Target, a TrmB N-terminal domain-containing transcription regulator from Halobacteriales: MNMAENDRERERNEGGEYVQERKPEDALAAMDPGEPYMTSEVANALDWPRRSTYTVLDHLAEDGKIRKKKPEARRVIWIRPE

Starting minibinder, 73 residues: QNVKFVLRIKKDGNYYPVELTEEQLKKLEEIAKKKGLTAREFLKWSLKMFIAQKGRVKNPKGFEKYVKRMLAQ

Backbone model:
Amino acid sequence: MNMAENDRERERNEGGEYVQERKPEDALAAMDPGEPYMTSEVANALDWPRRSTYTVLDHLAEDGKIRKKKPEARRVIWIRPE
Amino acid sequence: QNVKFVLRIKKDGNYYPVELTEEQLKKLEEIAKKKGLTAREFLKWSLKMFIAQKGRVKNPKGFEKYVKRMLAQ
């Protein structure tokens, strides 16, 4: 229905707060190809919460658009392919 | 004679060259492969770790020494 399209632009989370969309393409654009990034580095570049950034990066990795690596047991890095 | 390989990493407008013998390059590639990385990717990550360390002198010669010490183990 045409009326539903207008309501989508005002979508709220469960707490009644407006939620801005965090686009995966913005995270990709923040990464230089071949350069390894920690989640905090991407988050800082985008001014995103770290947890939200991790979620977006993890989805990008699942889609094969970036590589997720663990060079140490407790350290994840993300690499955009050349 | 011994061929020298130079891998240059750029960070924040500075260059961090690492000059390696063939033996050192082979070792670097082996370490990187175990971590699922290319040698260049591993050096880039190592540089980030080197720069992040508290109290460490952060210049190109310090980084090269850091890498070579790692390769000597």
């Amino acid at each position: 229905m045409n009326m539903a399209e207008n309501d989508r632009e005002r979508e709220r989370n469960e707490g009644g707060e407006y939620v801005q969309e965090r686009k995966p393409e913005d995270a990709l654009a923040a990464m230089d190809p071949g350069e390894p990034y920690m989640t905090s580095e991407v988050a800082n570049a985008l001014d995103w919460p770290r947890r939200s950034t991790y979620t977006v990066l993890d989805h990008l990795a699942e889609d094969g658009k970036i590589r997720k690596k663990k060079p140490e047991a407790r350290r994840v890095i993300w690499i955009r392919p050349e | 004679q011994n061929v020298k390989f130079v891998l240059r990493i750029k960070k924040d407008g500075n260059y961090y060259p690492v000059e390696l013998t063939e033996e050192q390059l082979k070792k670097l590639e082996e370490i990187a492969k175990k971590k699922g990385l290319t040698a260049r990717e591993f050096l880039k990550w190592s540089l980030k770790m080197f720069i992040a360390q508290k109290g460490r002198v952060k210049n190109p010669k310090g980084f090269e020494k850091y890498v070579k010490r790692m390769l000597a183990q």

The site comprised the target's Gly34–Pro36 loop, helical Glu41, strand residues Arg67, Lys69, Ile77 and Ile79, and loop residues Pro71 and Arg75. The binder met it with the end of helix 1, the following loop and helix 2. All structures and binding outcomes here were computed, not measured. Each variant was built on the reference, the best design so far, and its mutations were kept only if it became the new reference.

## Variant 1

The mutations were p.Lys35Tyr/p.Leu37Trp/p.Lys48Leu. Binder Lys35 had contacted target Pro71, Leu37 had rested on target Lys69 and Ile77, and Lys48 had salt-bridged target Glu35 and Glu41. Under these mutations, predicted binding was far worse. No reliable pose emerged. Lost charge pairing and added bulk were both plausible causes.

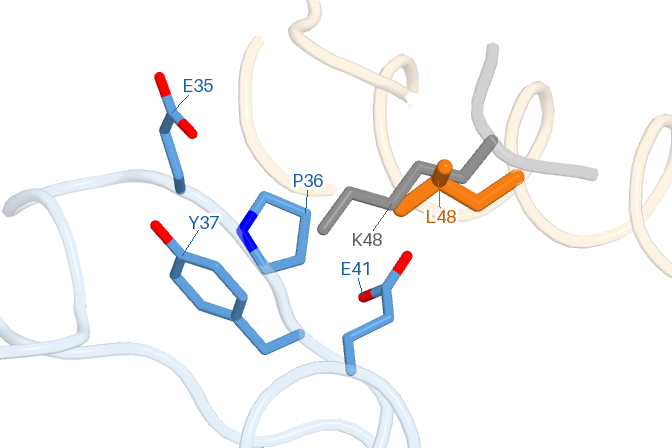
p.Lys48Leu with target Glu35, Pro36, Tyr37 and Glu41, showing the old side chain in gray, the new in orange and target residues in blue. Only one of the repeated predictions is pictured each time, with dashes for its possible hydrogen bonds; the text counts only contacts that most of the models share.

## Variant 2

p.Gly36Arg replaced a loop glycine whose backbone hydrogen-bonded to target Arg67. This variant's predicted binding was far weaker than the reference's. Its placement was uncertain. The loop may have needed glycine's flexibility, or arginine may have been repelled by target Arg67 and Lys69.

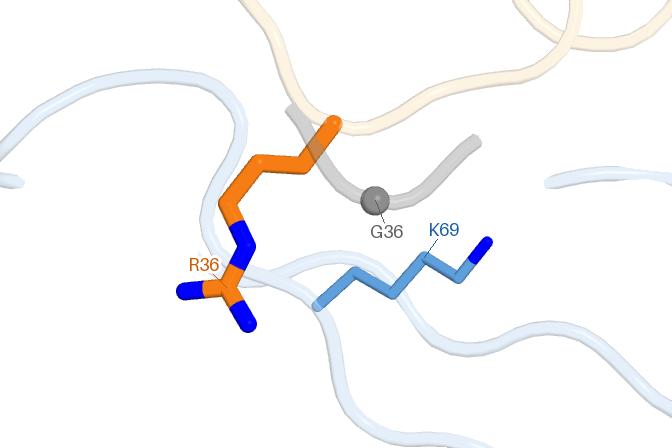
p.Gly36Arg with target Lys69.

## Variant 3

In p.Lys10Val/p.Leu25Tyr/p.Lys44Phe, only Lys44, on helix 2, had steadily touched the target, at Glu35, Pro36 and the Gly34 backbone. The short version: likely better binding, and a new reference.

Phe44 lay against all three residues, plausibly because a flat ring suits a proline-containing loop, while Val10 and Tyr25 made no lasting contact. Binder Lys11 gained a salt bridge to target Glu35, and Gly36 switched its hydrogen bond to target Lys69. Binder Lys35 lost its hydrogen bond to target Pro71, and Lys48 its packing on target Glu41. No single mutation could be credited.

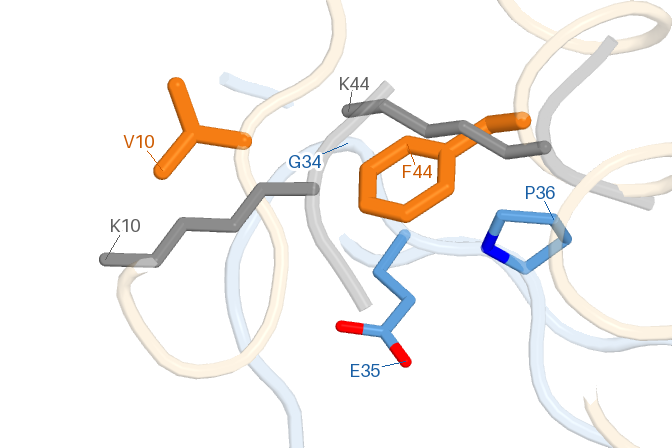
p.Lys44Phe and p.Lys10Val with target Gly34, Glu35 and Pro36.

## Variant 4

p.Leu37Phe/p.Phe44Tyr/p.Met49Gln altered the leucine on target Lys69 and Ile77, the ring on the target's Gly34–Pro36 loop, and a methionine grazing target Arg75. Once these were introduced, the predicted interaction weakened greatly. No dependable pose remained. Crowding by Phe37 was one possible cause.

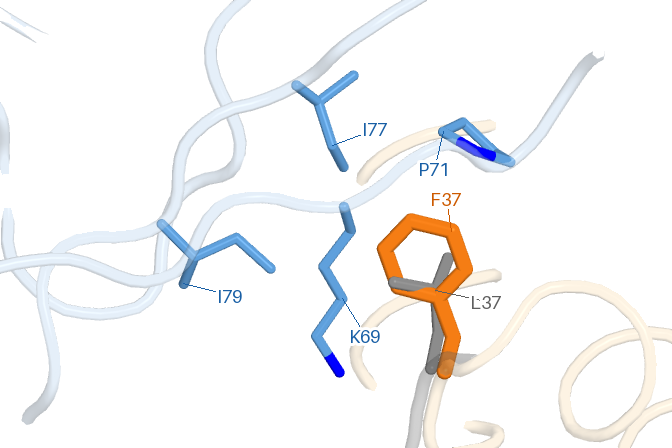
p.Leu37Phe with target Lys69, Pro71, Ile77 and Ile79.

## Variant 5

p.Lys48Arg changed the helix 2 lysine that bonded to target Glu35, Glu41 and the Pro36 backbone. With it, the modelled complex seemed far more loosely bound.

Arg48 kept the target Glu41 salt bridge and touched target Met38, but lost the other two partners. Binder Lys11, Phe44 and Trp45 also shed contacts. Lysine's compact ammonium group apparently fitted where the broader guanidinium did not.

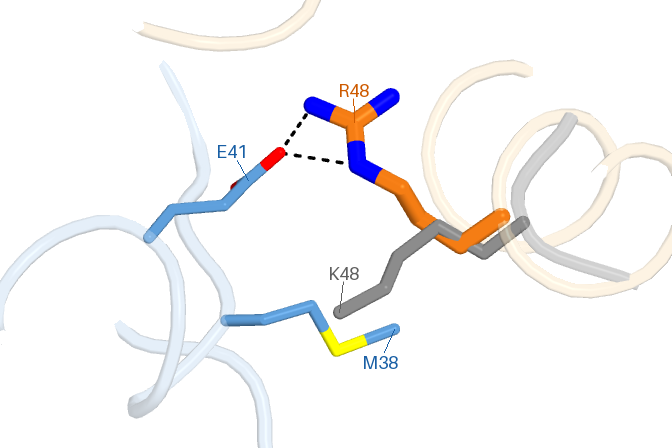
p.Lys48Arg with target Met38 and Glu41, the old binder overlaid on the new pose.

## Variant 6

p.Leu37Val/p.Phe44Tyr/p.Met49Asn replaced binder residues touching, respectively, target Lys69 and Ile77, the Gly34–Pro36 loop and, faintly, Arg75. Under this combination, predicted binding was far worse.

Tyr44 kept its packing and added a hydrogen bond to target Glu35, but Val37 no longer reached target Ile77 and Asn49 had no steady partner. The shorter side chains may have cost more than the new bond supplied.

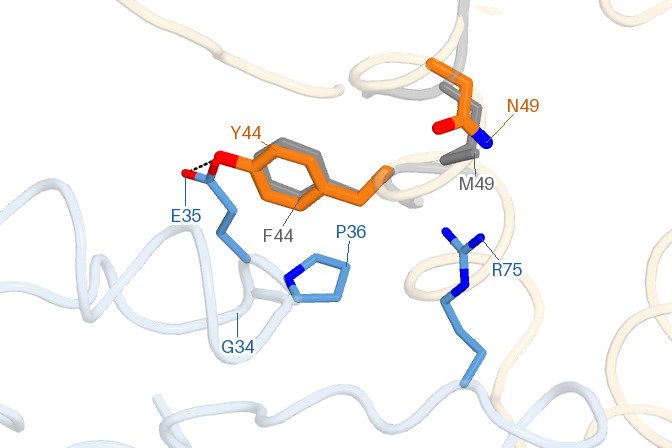
p.Phe44Tyr and p.Met49Asn with target Gly34, Glu35, Pro36 and Arg75.

## Variant 7

p.Arg40Val removed a helix 2 arginine that only brushed target Glu82. The variant's computed binding was weaker than the reference's. Val40 made no stable target contact. So faint an interaction explained little, though lost charge attraction or valine's poor helix propensity might have contributed.

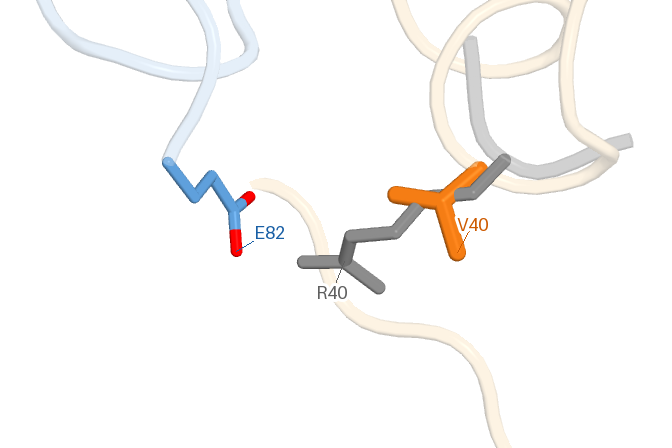
p.Arg40Val with target Glu82.

## Variant 8

p.Lys35His changed the helix 1 lysine lying against target Pro71. In short: likely far worse binding. The binder had no trustworthy placement. Histidine, shorter and mostly neutral, perhaps could not replace lysine's flexible, charged chain.

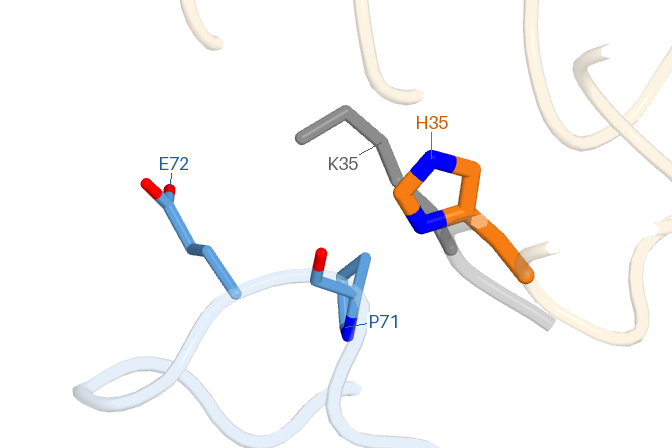
p.Lys35His with target Pro71 and Glu72.

## Variant 9

In p.Lys35Asp/p.Trp45Arg, binder Lys35 had touched target Pro71, and Trp45, on helix 2, had covered target Pro36, Pro71 and Arg75. Once both were replaced, the predicted interaction weakened sharply. The pose was unresolved. Charge reversal at 35 or a cation replacing the ring beside target Arg75 could have been responsible.

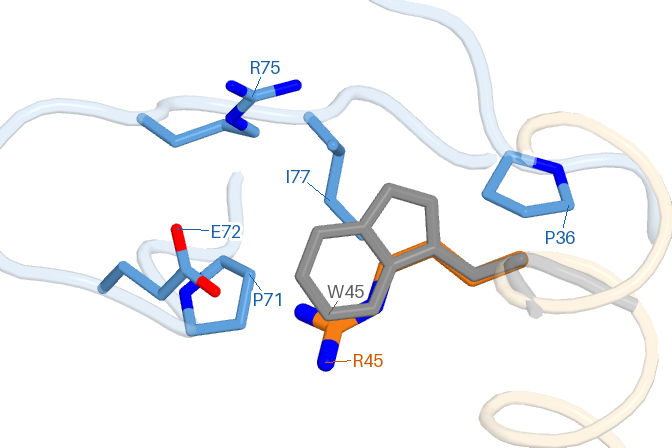
p.Trp45Arg with target Pro36, Pro71, Glu72, Arg75 and Ile77, overlaid on the earlier pose.

## Variant 10

p.Leu37Trp alone enlarged the loop residue seated on target Lys69 and Ile77. With it, the modelled complex seemed much more loosely bound. No convincing pose formed, suggesting that the indole was too large. This mutation might by itself have accounted for variant 1.

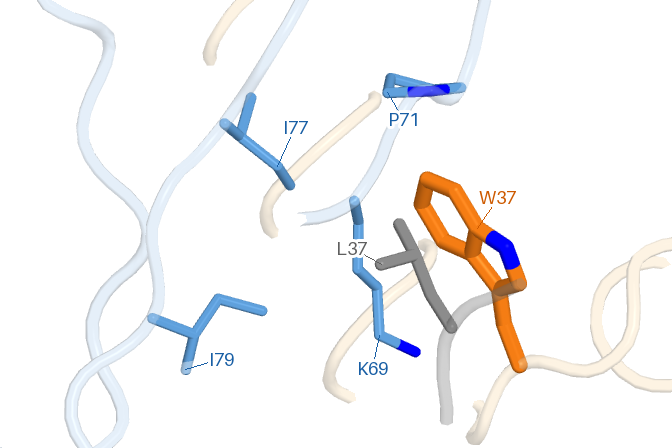
p.Leu37Trp with target Lys69, Pro71, Ile77 and Ile79.

## Variant 11

p.Trp45Tyr/p.Lys68Tyr changed the ring on target Pro36, Pro71 and Arg75, and a helix 3 lysine without steady target contact. Under this pair, predicted binding was better, and the variant became the reference.

Tyr45 packed against target Pro71, Glu72, Arg75 and Ile77 and hydrogen-bonded to Glu72, while Tyr68 stayed off the interface. Binder Lys35 regained its hydrogen bond to target Pro71, Lys48 again packed on target Glu41, and Met49 settled on target Arg75. A smaller ring with a hydroxyl plausibly suited this partly polar patch, although neither mutation was tested alone.

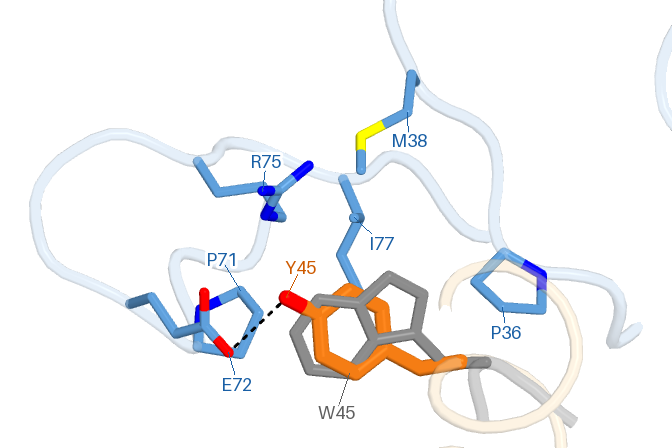
p.Trp45Tyr with target Pro36, Met38, Pro71, Glu72, Arg75 and Ile77.

## Variant 12

p.Leu37Met unbranched the side chain touching target Lys69 and Ile77. This variant's predicted binding was weaker than the reference's. Met37 kept target Ile77 but traded Lys69 for Pro71. Hydrophobicity was evidently insufficient, and leucine's shape probably mattered.

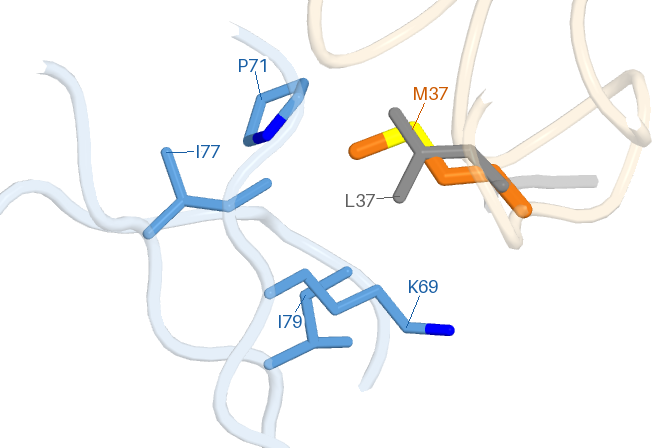
p.Leu37Met with target Lys69, Pro71, Ile77 and Ile79.

## Variant 13

p.Lys11Tyr replaced a strand 1 lysine that by then had no steady target partner. The short version: likely better binding, so the mutation entered the reference. Tyr11 only skimmed target Glu35 and Glu41, contacts too faint to explain the gain.

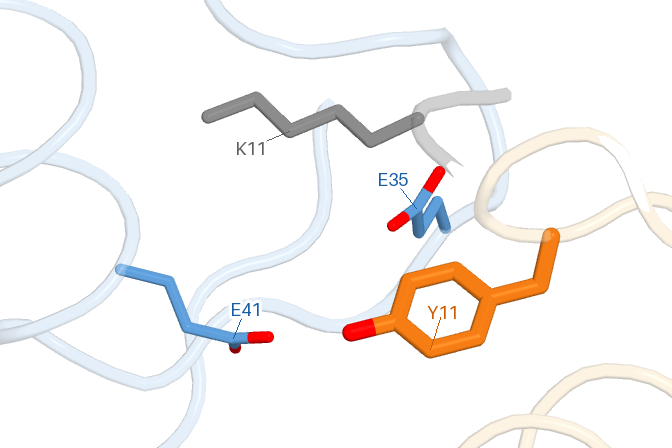
p.Lys11Tyr with target Glu35 and Glu41, the old binder overlaid on the new pose.

## Variant 14

p.Lys48Leu removed the amine bonded to target Glu35, Glu41 and the Pro36 backbone. Once it was introduced, the predicted interaction weakened greatly.

Leu48 touched only target Met38, and the binder shifted. Binder Tyr11 and Asp12 engaged target Glu41, and binder Glu41 met target Lys69, but Lys35, Gly36 and Leu37 lost their holds on target Pro71, Arg67 and Ile77, respectively. Lys48 had apparently anchored the pose.

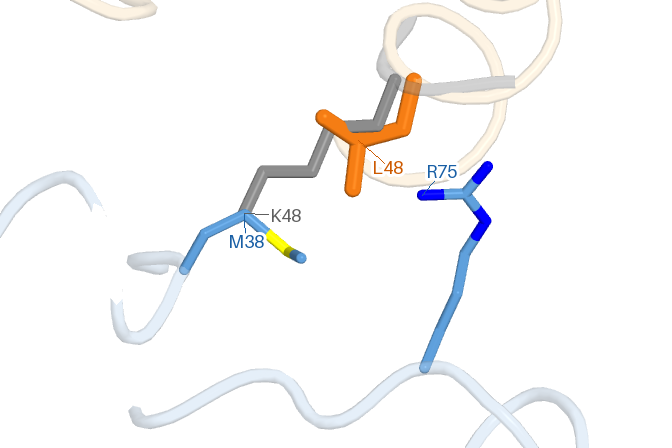
p.Lys48Leu with target Met38 and Arg75, the old binder overlaid on the new pose.

## Variant 15

In p.Lys35Tyr/p.Glu41Pro/p.Tyr45Ile, binder Lys35 had held target Pro71, binder Glu41 had salt-bridged target Arg67 and touched Ile79, and Tyr45 had hydrogen-bonded to target Glu72 and Arg75. With these mutations, the modelled complex seemed far more loosely bound. No credible pose was found. All three removed polar bonds, and proline may also have distorted helix 2.

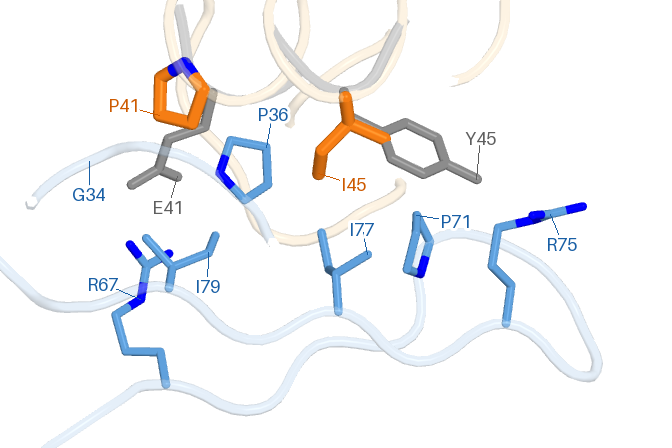
p.Tyr45Ile and p.Glu41Pro with target Gly34, Pro36, Arg67, Pro71, Arg75, Ile77 and Ile79, overlaid on the earlier pose.

## Variant 16

p.Phe44Lys restored the starting residue in place of the ring on target Glu35 and Pro36. Under this reversion, predicted binding was far worse. The binder's position became uncertain. This isolated Phe44's contribution, probably ring packing, though only in this background, since the starting design had docked with lysine.

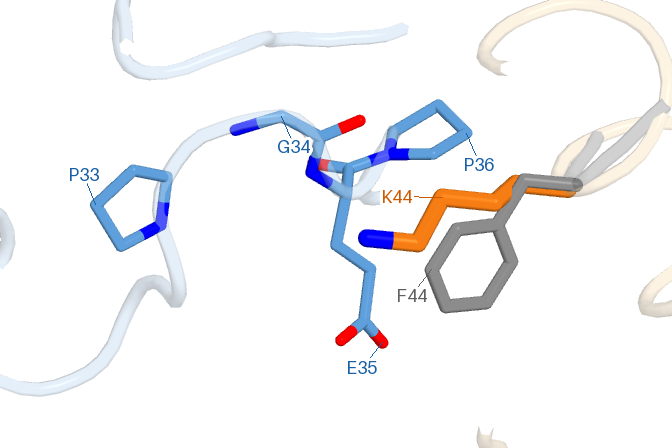
p.Phe44Lys with target Pro33, Gly34, Glu35 and Pro36, overlaid on the earlier pose.

## Variant 17

p.Leu37Ile/p.Glu41Ile/p.Phe44Leu changed the binder's contacts with target Lys69 and Ile77, Arg67 and Ile79, and Glu35 and Pro36, respectively. Predicted binding was far weaker than the reference's. No pose could be trusted. Altered branching, the missing acid or the missing ring could each have contributed.

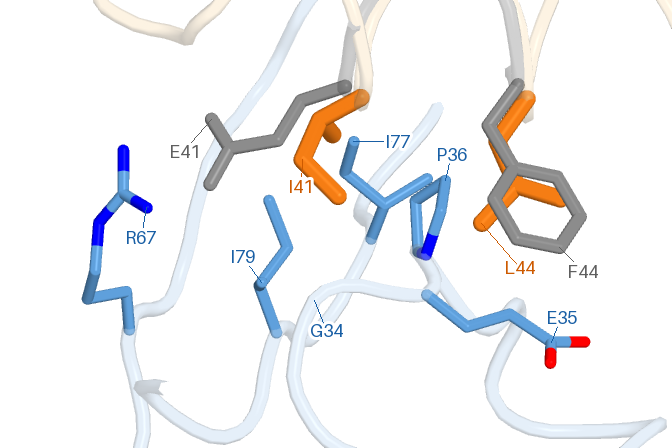
p.Glu41Ile and p.Phe44Leu with target Gly34, Glu35, Pro36, Arg67, Ile77 and Ile79, overlaid on the earlier pose.

## Variant 18

p.Lys35Glu/p.Glu41Gln/p.Phe44Met replaced the binder's partners for target Pro71, Arg67 and Pro36. In short: likely much worse binding. Docking was inconclusive, and the effects of reversing one charge, neutralizing another and removing a ring could not be separated.

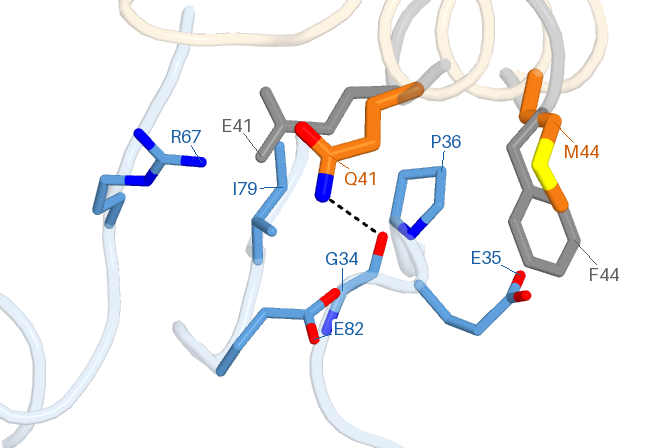
p.Glu41Gln and p.Phe44Met with target Gly34, Glu35, Pro36, Arg67, Ile79 and Glu82.

## Variant 19

p.Leu37Arg/p.Glu41Arg replaced the binder residues facing target Lys69 and Ile77, and Arg67 and Ile79. Once both were introduced, the predicted interaction weakened drastically. No reliable pose remained, plausibly because two new cations faced an already basic surface.

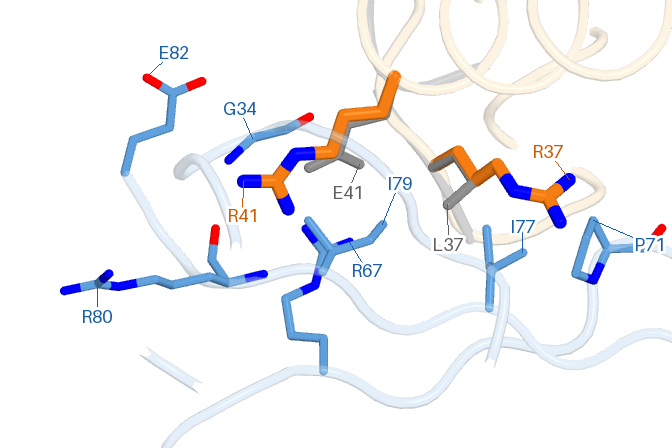
p.Glu41Arg and p.Leu37Arg with target Gly34, Arg67, Pro71, Ile77, Ile79, Arg80 and Glu82, overlaid on the earlier pose.

## What the target favored

The best design was variant 13, carrying p.Lys10Val/p.Lys11Tyr/p.Leu25Tyr/p.Lys44Phe/p.Trp45Tyr/p.Lys68Tyr. Its interface was confidently modelled, and its predicted binding was far better than the starting design's.

Final sequence: QNVKFVLRIVYDGNYYPVELTEEQYKKLEEIAKKKGLTAREFLFYSLKMFIAQKGRVKNPKGFEKYVYRMLAQ

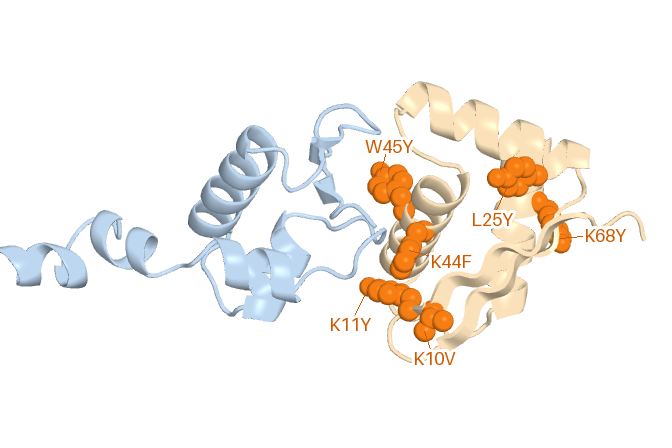
The final complex, with the target in pale blue, the binder in pale orange and side chains differing from the start as orange spheres.

On binder helix 2, the predictions favored Lys48 between target Glu35 and Glu41, Phe44 against target Glu35 and Pro36, and Tyr45 packing on target Pro36, Pro71 and Ile77 while hydrogen-bonding to Glu72 and Arg75. Binder Glu41 paired with target Arg67 and Met49 rested on target Arg75, though neither was changed alone. Before that helix, they favored Lys35 on target Pro71, Gly36 with its backbone bonded to target Arg67, and Leu37 on target Lys69 and Ile77. At the binder's periphery, Tyr11 and Arg40 were preferred, for less clear reasons.

The predictions disfavored adding positive charge opposite target Arg67 and Lys69, removing the ring at binder position 44, and resizing Leu37. Even the conservative p.Lys48Arg and p.Leu37Met lowered predicted binding, suggesting that this site needed matching shape as well as matching charge.